# A nanobody against an OmpR/PhoB-type domain, mutation by mutation

The target is an OmpR/PhoB-type domain-containing protein from an unclassified Mesorhizobium, and the sequence used here may be just one domain of it. The binding site runs along a helical face and onto the neighboring strands and loops. The binder is a 125-residue nanobody (VHH).

Target sequence: MIACPLCKAAVGVPALADLLVSRGIRGLEASILGAVWKGKGMPVSTERLFDAMYADDPDGGPSPTRMYLTFNKALARLNSLLDGSGVSVIAVGFRQGYRLALSMGE

Starting nanobody: DVQLVESGGGSVQAGGSLRLSCAASGKHTNFQVMGWFRQAPGKEREGVAAGSSDGSSAYYADSVKGRFTVSLDNAENTVYLQMNSLKPEDTALYYCAASNVDYLPEDGLDFFLYWGQGTQVTVSS

Folding the sequences together gives this model.
């Protein structure tokens, strides 16, 4: 099976909801994972990730500086929680966004 | 899980050169920014130099511009600091630092989540 980082129906990952529950992923970490999941393996911009992280905030979230600080910590915690799952969130390149990465058959 | 290990520190006379290296190991080491901070005795830790993973952006403290060069090797998860024309005031403990976010702050300690233990640089007159 050729591994595909883009979302294809043939990729046998657990359902997002099951992954969130089994790994204890909540809050901002869940918002980040959900956003990259919707990207189906394609890059998701940092701006779109911030939109997802603060979607329910009537003020649109904190300052840009605090958004980056919070994102840095949340991303690190998210990947720690995903360790060993076959799923991770990786940067595509500097200012090129983030994507879902799958370690199936690679 | 992530470990940053500095090397290349030491003693050198003023005017000399040193090259610091910092290798990152562990899982999830796809860092967007890596850099160098230093702390001299009795002083606060300060930013020295930092660079983006694609080489498109770099920050240098005014005190080191033209003398120090930061470079990153993404294939090896390694950052380097080439220090030329060293001065006694460059004497400090030098720390490597890394960040997962695609933002390069000028002097923001809070933007770096991963830190090394430091390597000593001593410049004698």
């Amino acid at each position: 099976m050729i591994a595909c980082p883009l979302c294809k129906a043939a990729v046998g990952v657990p359902a997002l909801a099951d992954l969130l529950v089994s790994r204890g992923i909540r809050g901002l970490e869940a918002s980040i994972l959900g956003a990259v999941w919707k990207g189906k393996g394609m890059p998701v911009s940092t701006e779109r990730l911030f939109d997802a992280m603060y979607a329910d905030d009537p003020d649109g979230g904190p300052s840009p500086t605090r958004m980056y600080l919070t994102f840095n910590k949340a991303l690190a915690r998210l990947n720690s929680l995903l360790d060993g799952s076959g799923v991770s969130v990786i940067a595509v390149g500097f200012r090129q966004g983030y994507r879902l990465a799958l370690s199936m058959g690679e | 899980d992530v470990q940053l290990v500095e090397s290349g520190g030491g003693s050198v006379q003023a005017g000399g050169s040193l090259r610091l290296s910092c290798a990152a190991s562990g899982k999830h080491t796809n860092f967007q920014v890596m850099g160098w901070f230093r702390q001299a005795p009795g002083k606060e830790r300060e930013g020295v130099a930092a660079g983006s993973s694609d080489g498109s952006s770099a920050y240098y403290a005014d005190s080191v511009k033209g003398r120090f060069t930061v470079s990153l090797d993404n294939a090896e998860n390694t950052v380097y600091l080439q220090m030329n024309s060293l001065k006694p005031e460059d004497t400090a403990l030098y720390y490597c630092a890394a960040s997962n976010v695609d933002y390069l702050p000028e002097d923001g300690l809070d933007f770096f989540l991963y830190w090394g233990q430091g390597t000593q640089v001593t410049v004698s007159s």

All the complexes here are computer models, so each binding outcome is a prediction rather than a measurement. Residues are numbered sequentially along each chain, without an antibody numbering scheme.

At the start, the nanobody's CDR3 lies along the target's helical stretch from T65 to K73 and also reaches target T46, F94, R95 and Y98. CDR1 meets target N79, D83, A91 and F94, with binder K27 forming a salt bridge to D83. CDR2 also rests on target F94. Each round mutates the baseline, meaning the best design so far, and is compared with it.

## Round 1: N100Y

With N100Y in CDR3, predicted affinity rises. The asparagine offered a backbone hydrogen bond to target Y98. Tyrosine keeps it, adds another from its backbone to target N72, and packs against target A76. Elsewhere, binder H28 and D102 gain hydrogen bonds to target D83 and the R95 backbone, respectively, while binder Q32 slips off target F94.

A small helical alanine leaves room for a ring, which plausibly helps seat the loop. Y100 joins the baseline.

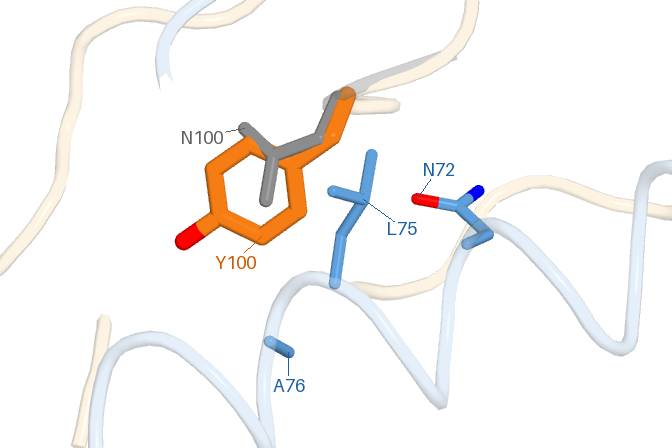
N100Y beside target N72, L75 and A76, with the old side chain in gray, the new one in orange and target residues in blue. Each close-up shows one of several predicted models, with close polar atoms joined by dashes; the text counts only contacts that most of the models share.

## Round 2: Y100V

Y100V is inferior by the score. Valine touches target L75 and retains the backbone bond to target Y98, but gives up the contacts with target A76 and N72. A short, branched side chain apparently cannot hold the loop as the ring does, and a new contact between binder Q32 and target G93 does not compensate. Tyrosine stays.

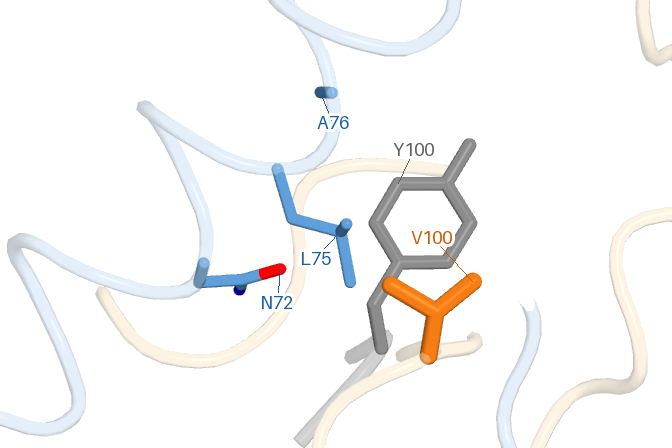
Y100V with target N72, L75 and A76.

## Round 3: H28K

Predicted affinity falls with H28K in CDR1. Histidine packed on target N79 and hydrogen-bonded to target D83, whereas lysine finds no stable partner. A positive charge might seem attractive near an aspartate, but binder K27 already pairs with it, and the compact ring probably fits this spot better than a flexible chain.

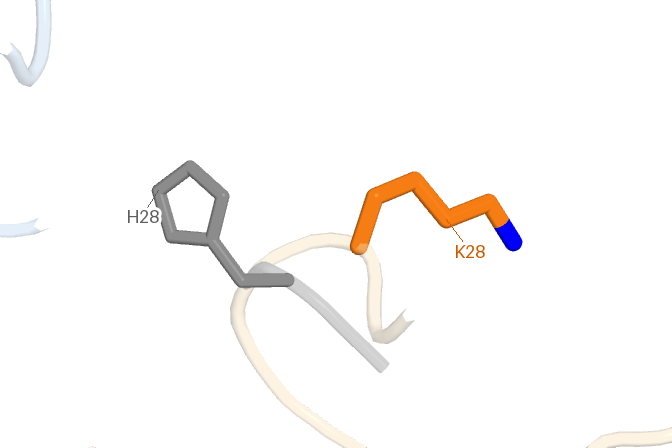
H28K, with the old binder laid onto the new pose and no target residue near enough to draw.

## Round 4: S52G and Y100M

Together, S52G in CDR2 and Y100M in CDR3 are far inferior by the score. The model no longer places the nanobody with confidence, so there are no new contacts to interpret. Serine had rested on target F94, and tyrosine had engaged target N72, A76 and Y98. Both replacements add flexibility, but their effects cannot be separated.

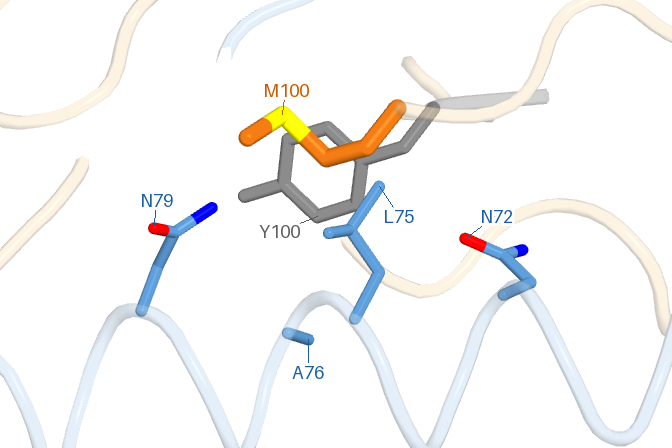
Y100M with target N72, L75, A76 and N79.

## Round 5: L113F

L113F, in CDR3, makes predicted affinity fall sharply. Phenylalanine keeps the leucine's packing on target N72 and K73 and even reaches target A76, while binder D102 loses its bond to the target R95 backbone. These contacts hardly explain so large a drop. Perhaps the rigid ring fits poorly against the helix.

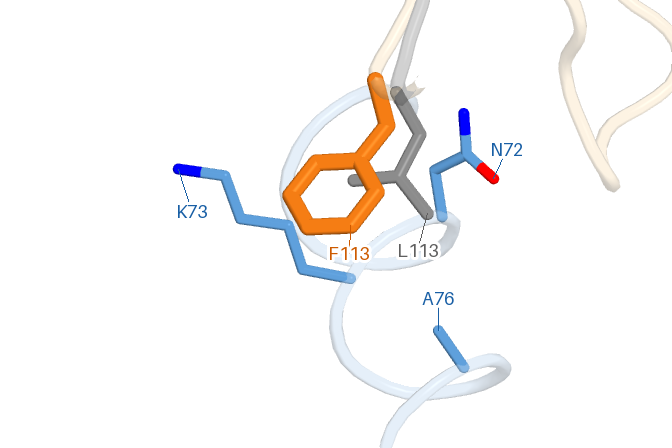
L113F with target N72, K73 and A76.

## Round 6: Y103P and L104I

The CDR3 pair Y103P and L104I is inferior by the score. Tyrosine had packed on target Y68. Proline instead lies against target F94 and makes a backbone hydrogen bond to target R95, while position 104 trades a glancing touch on F94 for packing on Y68.

Binder D54 and P105 gain contacts around target F94 and R95. However, binder D102 loses its hydrogen bond to target T46, and binder V101 and Q32 leave target Y68 and A91, respectively. The rearranged loop seems a poorer fit, though neither mutation can be singled out.

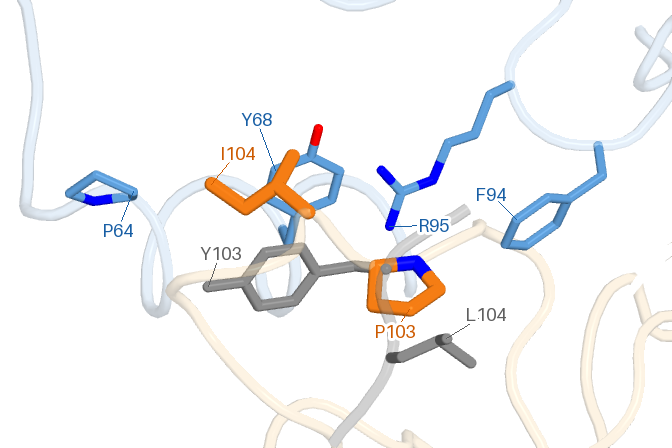
Y103P and L104I with target P64, Y68, F94 and R95.

## Round 7: F112Y

F112Y is superior by the score. This CDR3 residue only grazes target N72, with or without the added hydroxyl. Binder N30 gains packing on target A91 and binder Q32 regains target F94, while the hydrogen bonds that binder H28 and D102 acquired in round 1 disappear.

The local contacts do not explain the gain, which may come indirectly through the shape of the loop. The baseline now carries Y100 and Y112.

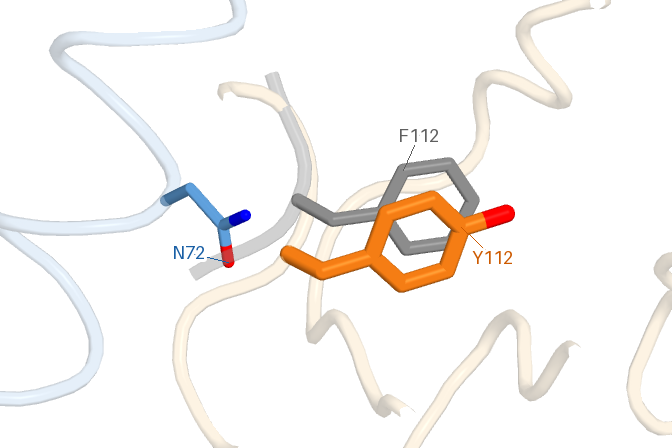
F112Y beside target N72.

## Round 8: Y100I

Predicted affinity falls steeply with Y100I. Isoleucine packs on target L75 and A76 and keeps the backbone bond to target Y98, but, like valine, loses the one to target N72. Although binder D102 gains packing on target Y98, CDR1 sheds contacts with target N79, A91 and G93.

Covering A76 with something hydrophobic is evidently not enough. Both beta-branched replacements may hold the backbone less favorably than tyrosine does.

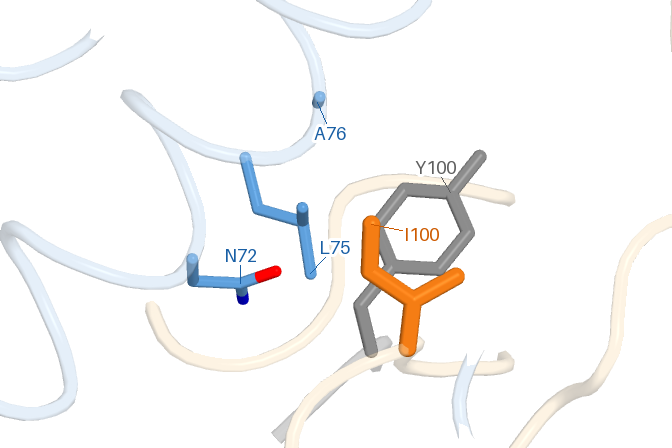
Y100I with target N72, L75 and A76.

## Round 9: Y103S

On its own, Y103S is inferior by the score. The ring's packing on target Y68 is gone, and serine merely brushes target F94. Binder V33 and D54 pick up contacts around target G93 and F94, but binder D102 loses hydrogen bonds to target T46 and Y98, and binder N30 loses packing on target A91.

The T46 bond was also lost with proline here, suggesting that tyrosine both covers target Y68 and helps position binder D102.

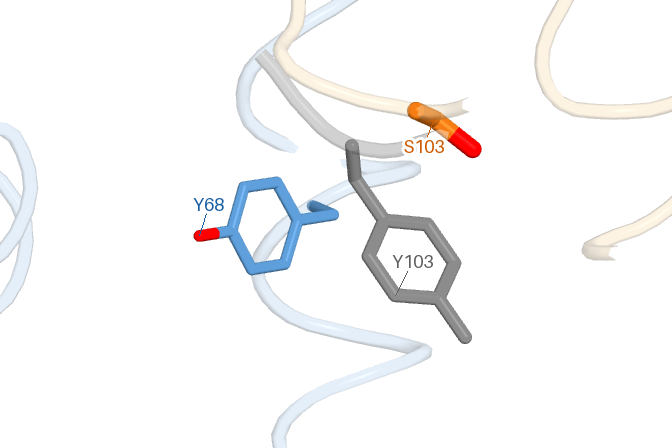
Y103S beside target Y68.

## Round 10: D54S and V101G

Combining D54S in CDR2 with V101G in CDR3 brings a large fall in predicted affinity. Aspartate had packed on target F94, which serine scarcely reaches. Valine had nestled among target Y68, F71 and N72, whereas glycine only skims target N72 and Y98. Binder F111 and N30 also lose some packing, despite gains at binder H28 and Y100.

Emptying a partly aromatic niche is a plausible cause, but D54S may share the cost.

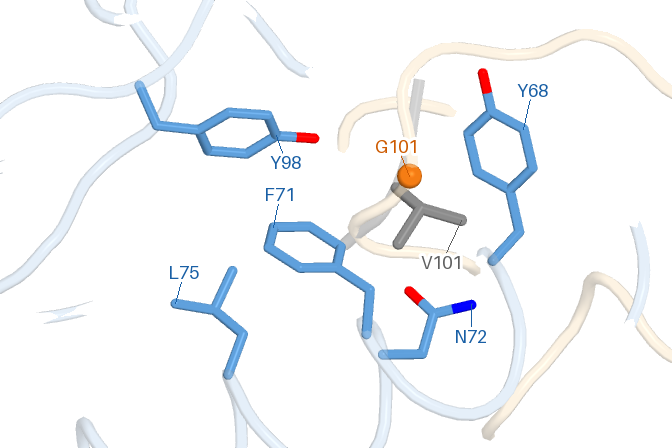
V101G with target Y68, F71, N72, L75 and Y98.

## Round 11: A58T

A58T leaves predicted affinity essentially unchanged. Neither alanine nor threonine at this CDR2 position makes lasting contact with the target, so the extra hydroxyl and methyl have nothing there to engage. The baseline keeps alanine.

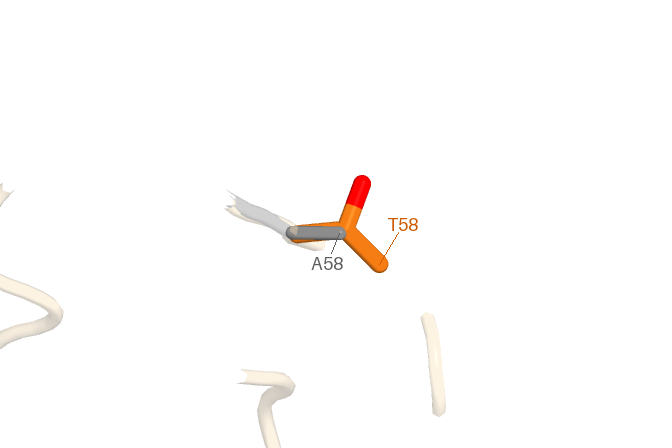
A58T, with no target residue close enough to be drawn.

## Round 12: S99I and D110E

The variant with S99I and D110E, both in CDR3, is much inferior by the score and has no reliable binding pose. Serine had hydrogen-bonded to target N72, while aspartate lay at the fringe of target L69. Isoleucine adds bulk and lacks a hydroxyl, making it a reasonable suspect, but the longer glutamate is not tested separately.

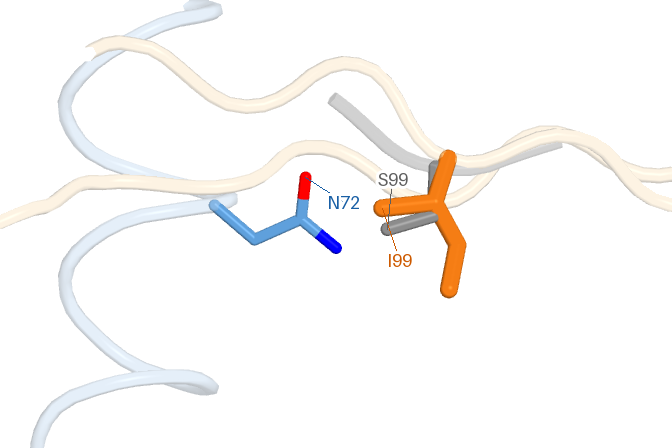
S99I near target N72, with the variant laid onto the earlier design's pose.

## Round 13: L113M

With L113M, predicted affinity falls. Methionine packs on target N72 and K73 just as leucine did. Farther away, binder Y100 gains target L75, and binder K27 loses its salt bridge to target D83.

Phenylalanine and methionine both preserve the local contacts yet fare worse, so leucine's particular shape seems to matter more than hydrophobicity alone.

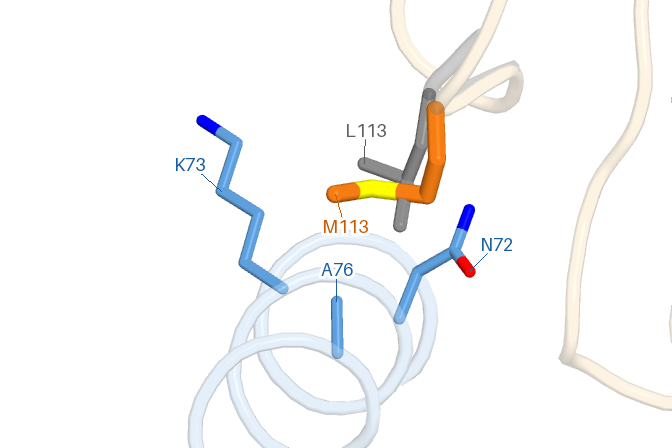
L113M with target N72, K73 and A76.

## Round 14: Q32Y

Q32Y in CDR1 is far inferior by the score, and the modeled pose becomes uncertain. Glutamine had packed between target A91 and F94 and hydrogen-bonded to the target G93 backbone. A long, rigid aromatic side chain may simply be too large for that space.

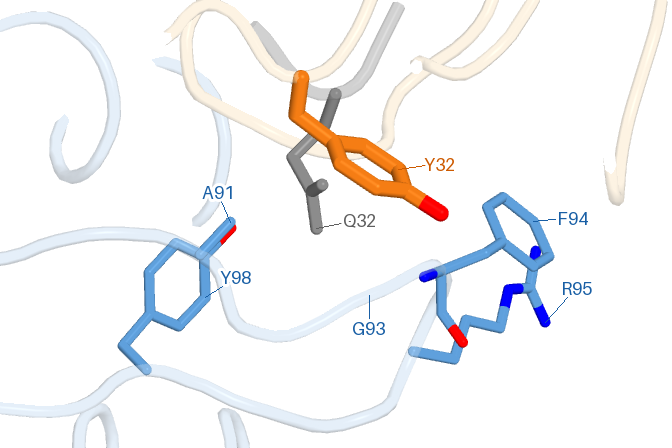
Q32Y with target A91, G93, F94, R95 and Y98.

## Round 15: S56T and F111N

Predicted affinity falls markedly when S56T in CDR2 accompanies F111N in CDR3. Position 56 remains at the edge of target F94. Position 111 retains its backbone bond to target N72 but loses its packing on target T65 and L69.

Binder V33, S57 and L104 gain contact with target F94, while binder Q32 leaves it and binder N30 lets go of target A91. Losing the ring looks like the greater change, though this pair cannot establish that.

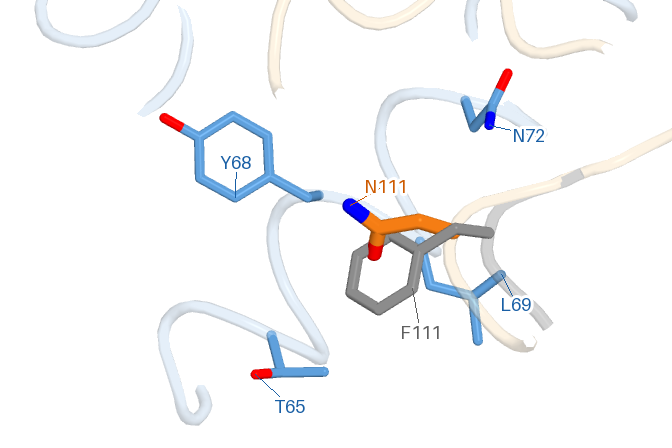
F111N with target T65, Y68, L69 and N72.

## Round 16: N30I and Q32L

N30I and Q32L, both in CDR1, are together superior by the score. Asparagine had packed on target A91 and bonded to its backbone, and isoleucine now packs on target I90. Leucine gives up the glutamine's bond to the target G93 backbone but contacts target A91, G93, F94 and Y98.

Binder H28 recovers its bond to target D83, and binder V33 and Y100 gain packing on target F94 and L75, respectively. Binder V101 loses target F71, and binder D102 loses its backbone bond to target Y98.

This largely nonpolar patch appears to reward aliphatic packing over the amides' hydrogen bonds. The credit belongs to the pair, and both enter the baseline.

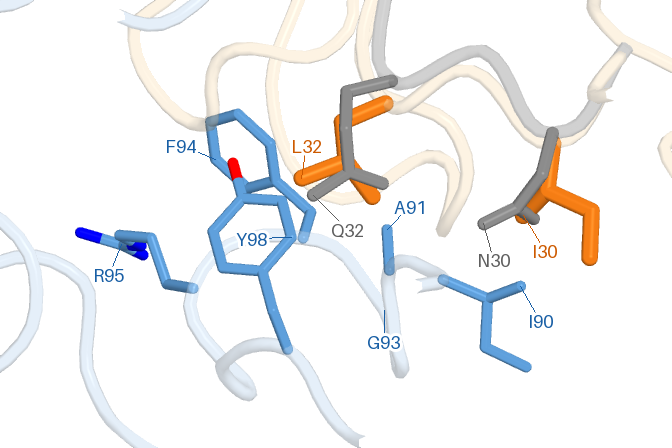
Q32L and N30I with target I90, A91, G93, F94, R95 and Y98.

## Round 17: Y112H and Y114F

Y112H with Y114F sends predicted affinity far down, leaving no trustworthy pose. The two CDR3 tyrosines had only light contact with target N72 and A76, respectively, so direct contacts do not account for the result. One or both may support the loop's conformation.

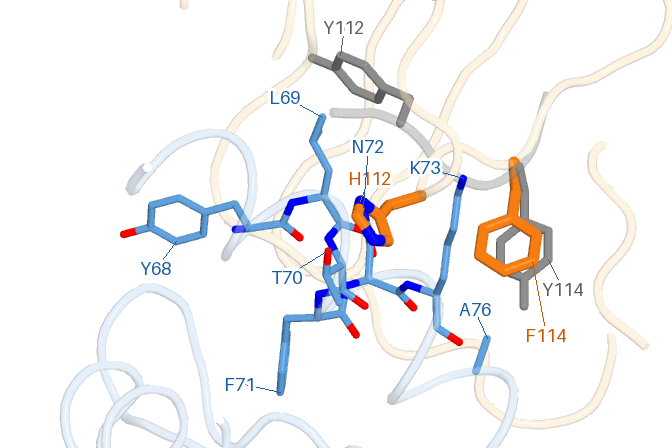
Y112H and Y114F near target Y68, L69, N72, K73 and A76, with the variant laid onto the earlier design's pose.

## Round 18: H28D and S52N

The combination of H28D and S52N is greatly inferior by the score, and the model cannot settle on a dependable complex. Histidine had packed on target N79 and hydrogen-bonded to its backbone and to target D83. Serine had sat against target F94.

An aspartate could be repelled by target D83, and asparagine could crowd target F94, but either explanation remains a guess.

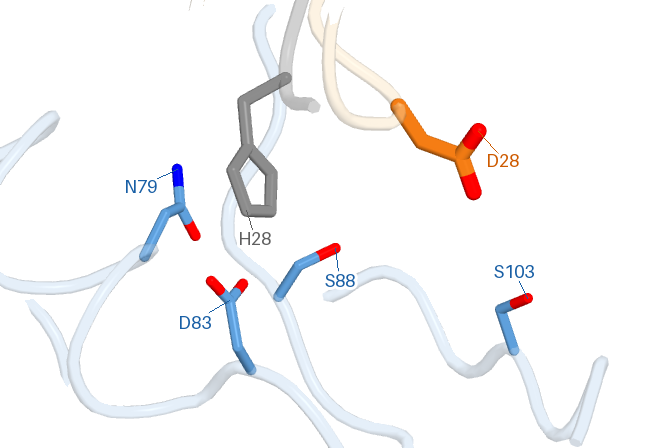
H28D near target N79, D83, S88 and S103, with the variant laid onto the earlier design's pose.

## Round 19: F111N

F111N alone produces a steep fall in predicted affinity. The backbone bond to target N72 survives, but the ring's packing on target T65, Y68 and L69 is lost. Binder I30, D102 and D110 also lose contacts with target I90, T46 and L69, respectively, while binder S57 and V101 gain target F94 and F71.

This mutation is thus costly without S56T, probably because a small amide cannot cover the nonpolar face of the helix. Phenylalanine stays.

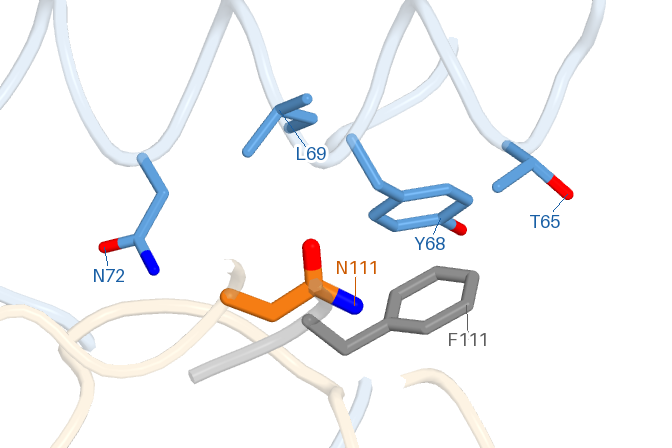
F111N against target T65, Y68, L69 and N72.

## The resulting design

The best design is the baseline from round 16, carrying N30I, Q32L, N100Y and F112Y. Its predicted affinity is far above that of the starting nanobody, and its interface is modeled with confidence.

Final nanobody: DVQLVESGGGSVQAGGSLRLSCAASGKHTIFLVMGWFRQAPGKEREGVAAGSSDGSSAYYADSVKGRFTVSLDNAENTVYLQMNSLKPEDTALYYCAASYVDYLPEDGLDFYLYWGQGTQVTVSS

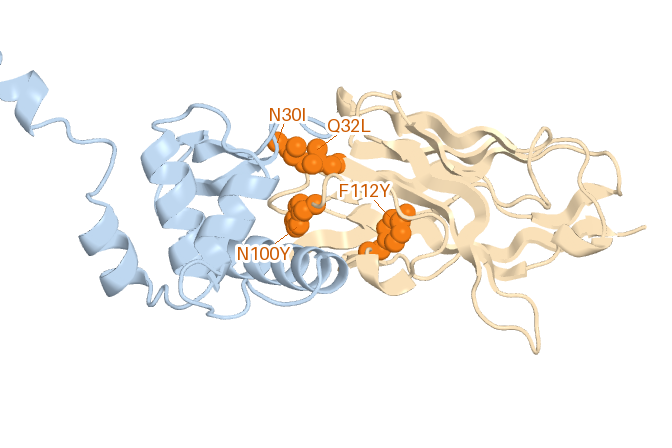
The whole final complex, with the target in pale blue, the binder in pale orange and the side chains that differ from the start as orange spheres.

## What this target wants from a binder

Along the target helix, the predictions favor shaped, largely hydrophobic CDR3 side chains. Binder Y100 covers target L75 and A76, F111 covers target T65, Y68 and L69, Y103 rests on target Y68, and L113 fits against target N72 and K73. Tyrosine is preferred over phenylalanine at binder position 112, although it makes little direct contact.

Over target I90, A91, G93, F94 and Y98, the models favor the medium-sized aliphatic pair I30 and L32 in the binder. Polar contacts complete the interface: binder K27 and H28 engage target D83, binder S99 bonds to target N72, and binder D102 bonds to target T46. Binder S99, V101, S52 and D54 are worth retaining provisionally, since they were changed only in pairs.

The predictions argue against beta-branched residues at binder position 100, tyrosine at 32, lysine at 28, small polar residues at 103 or 111, and phenylalanine or methionine at 113. Extra hydrophobicity or extra contacts alone do not raise predicted affinity reliably, and the favored side chains appear to be those that fit their own patch while leaving the rest of the interface well seated.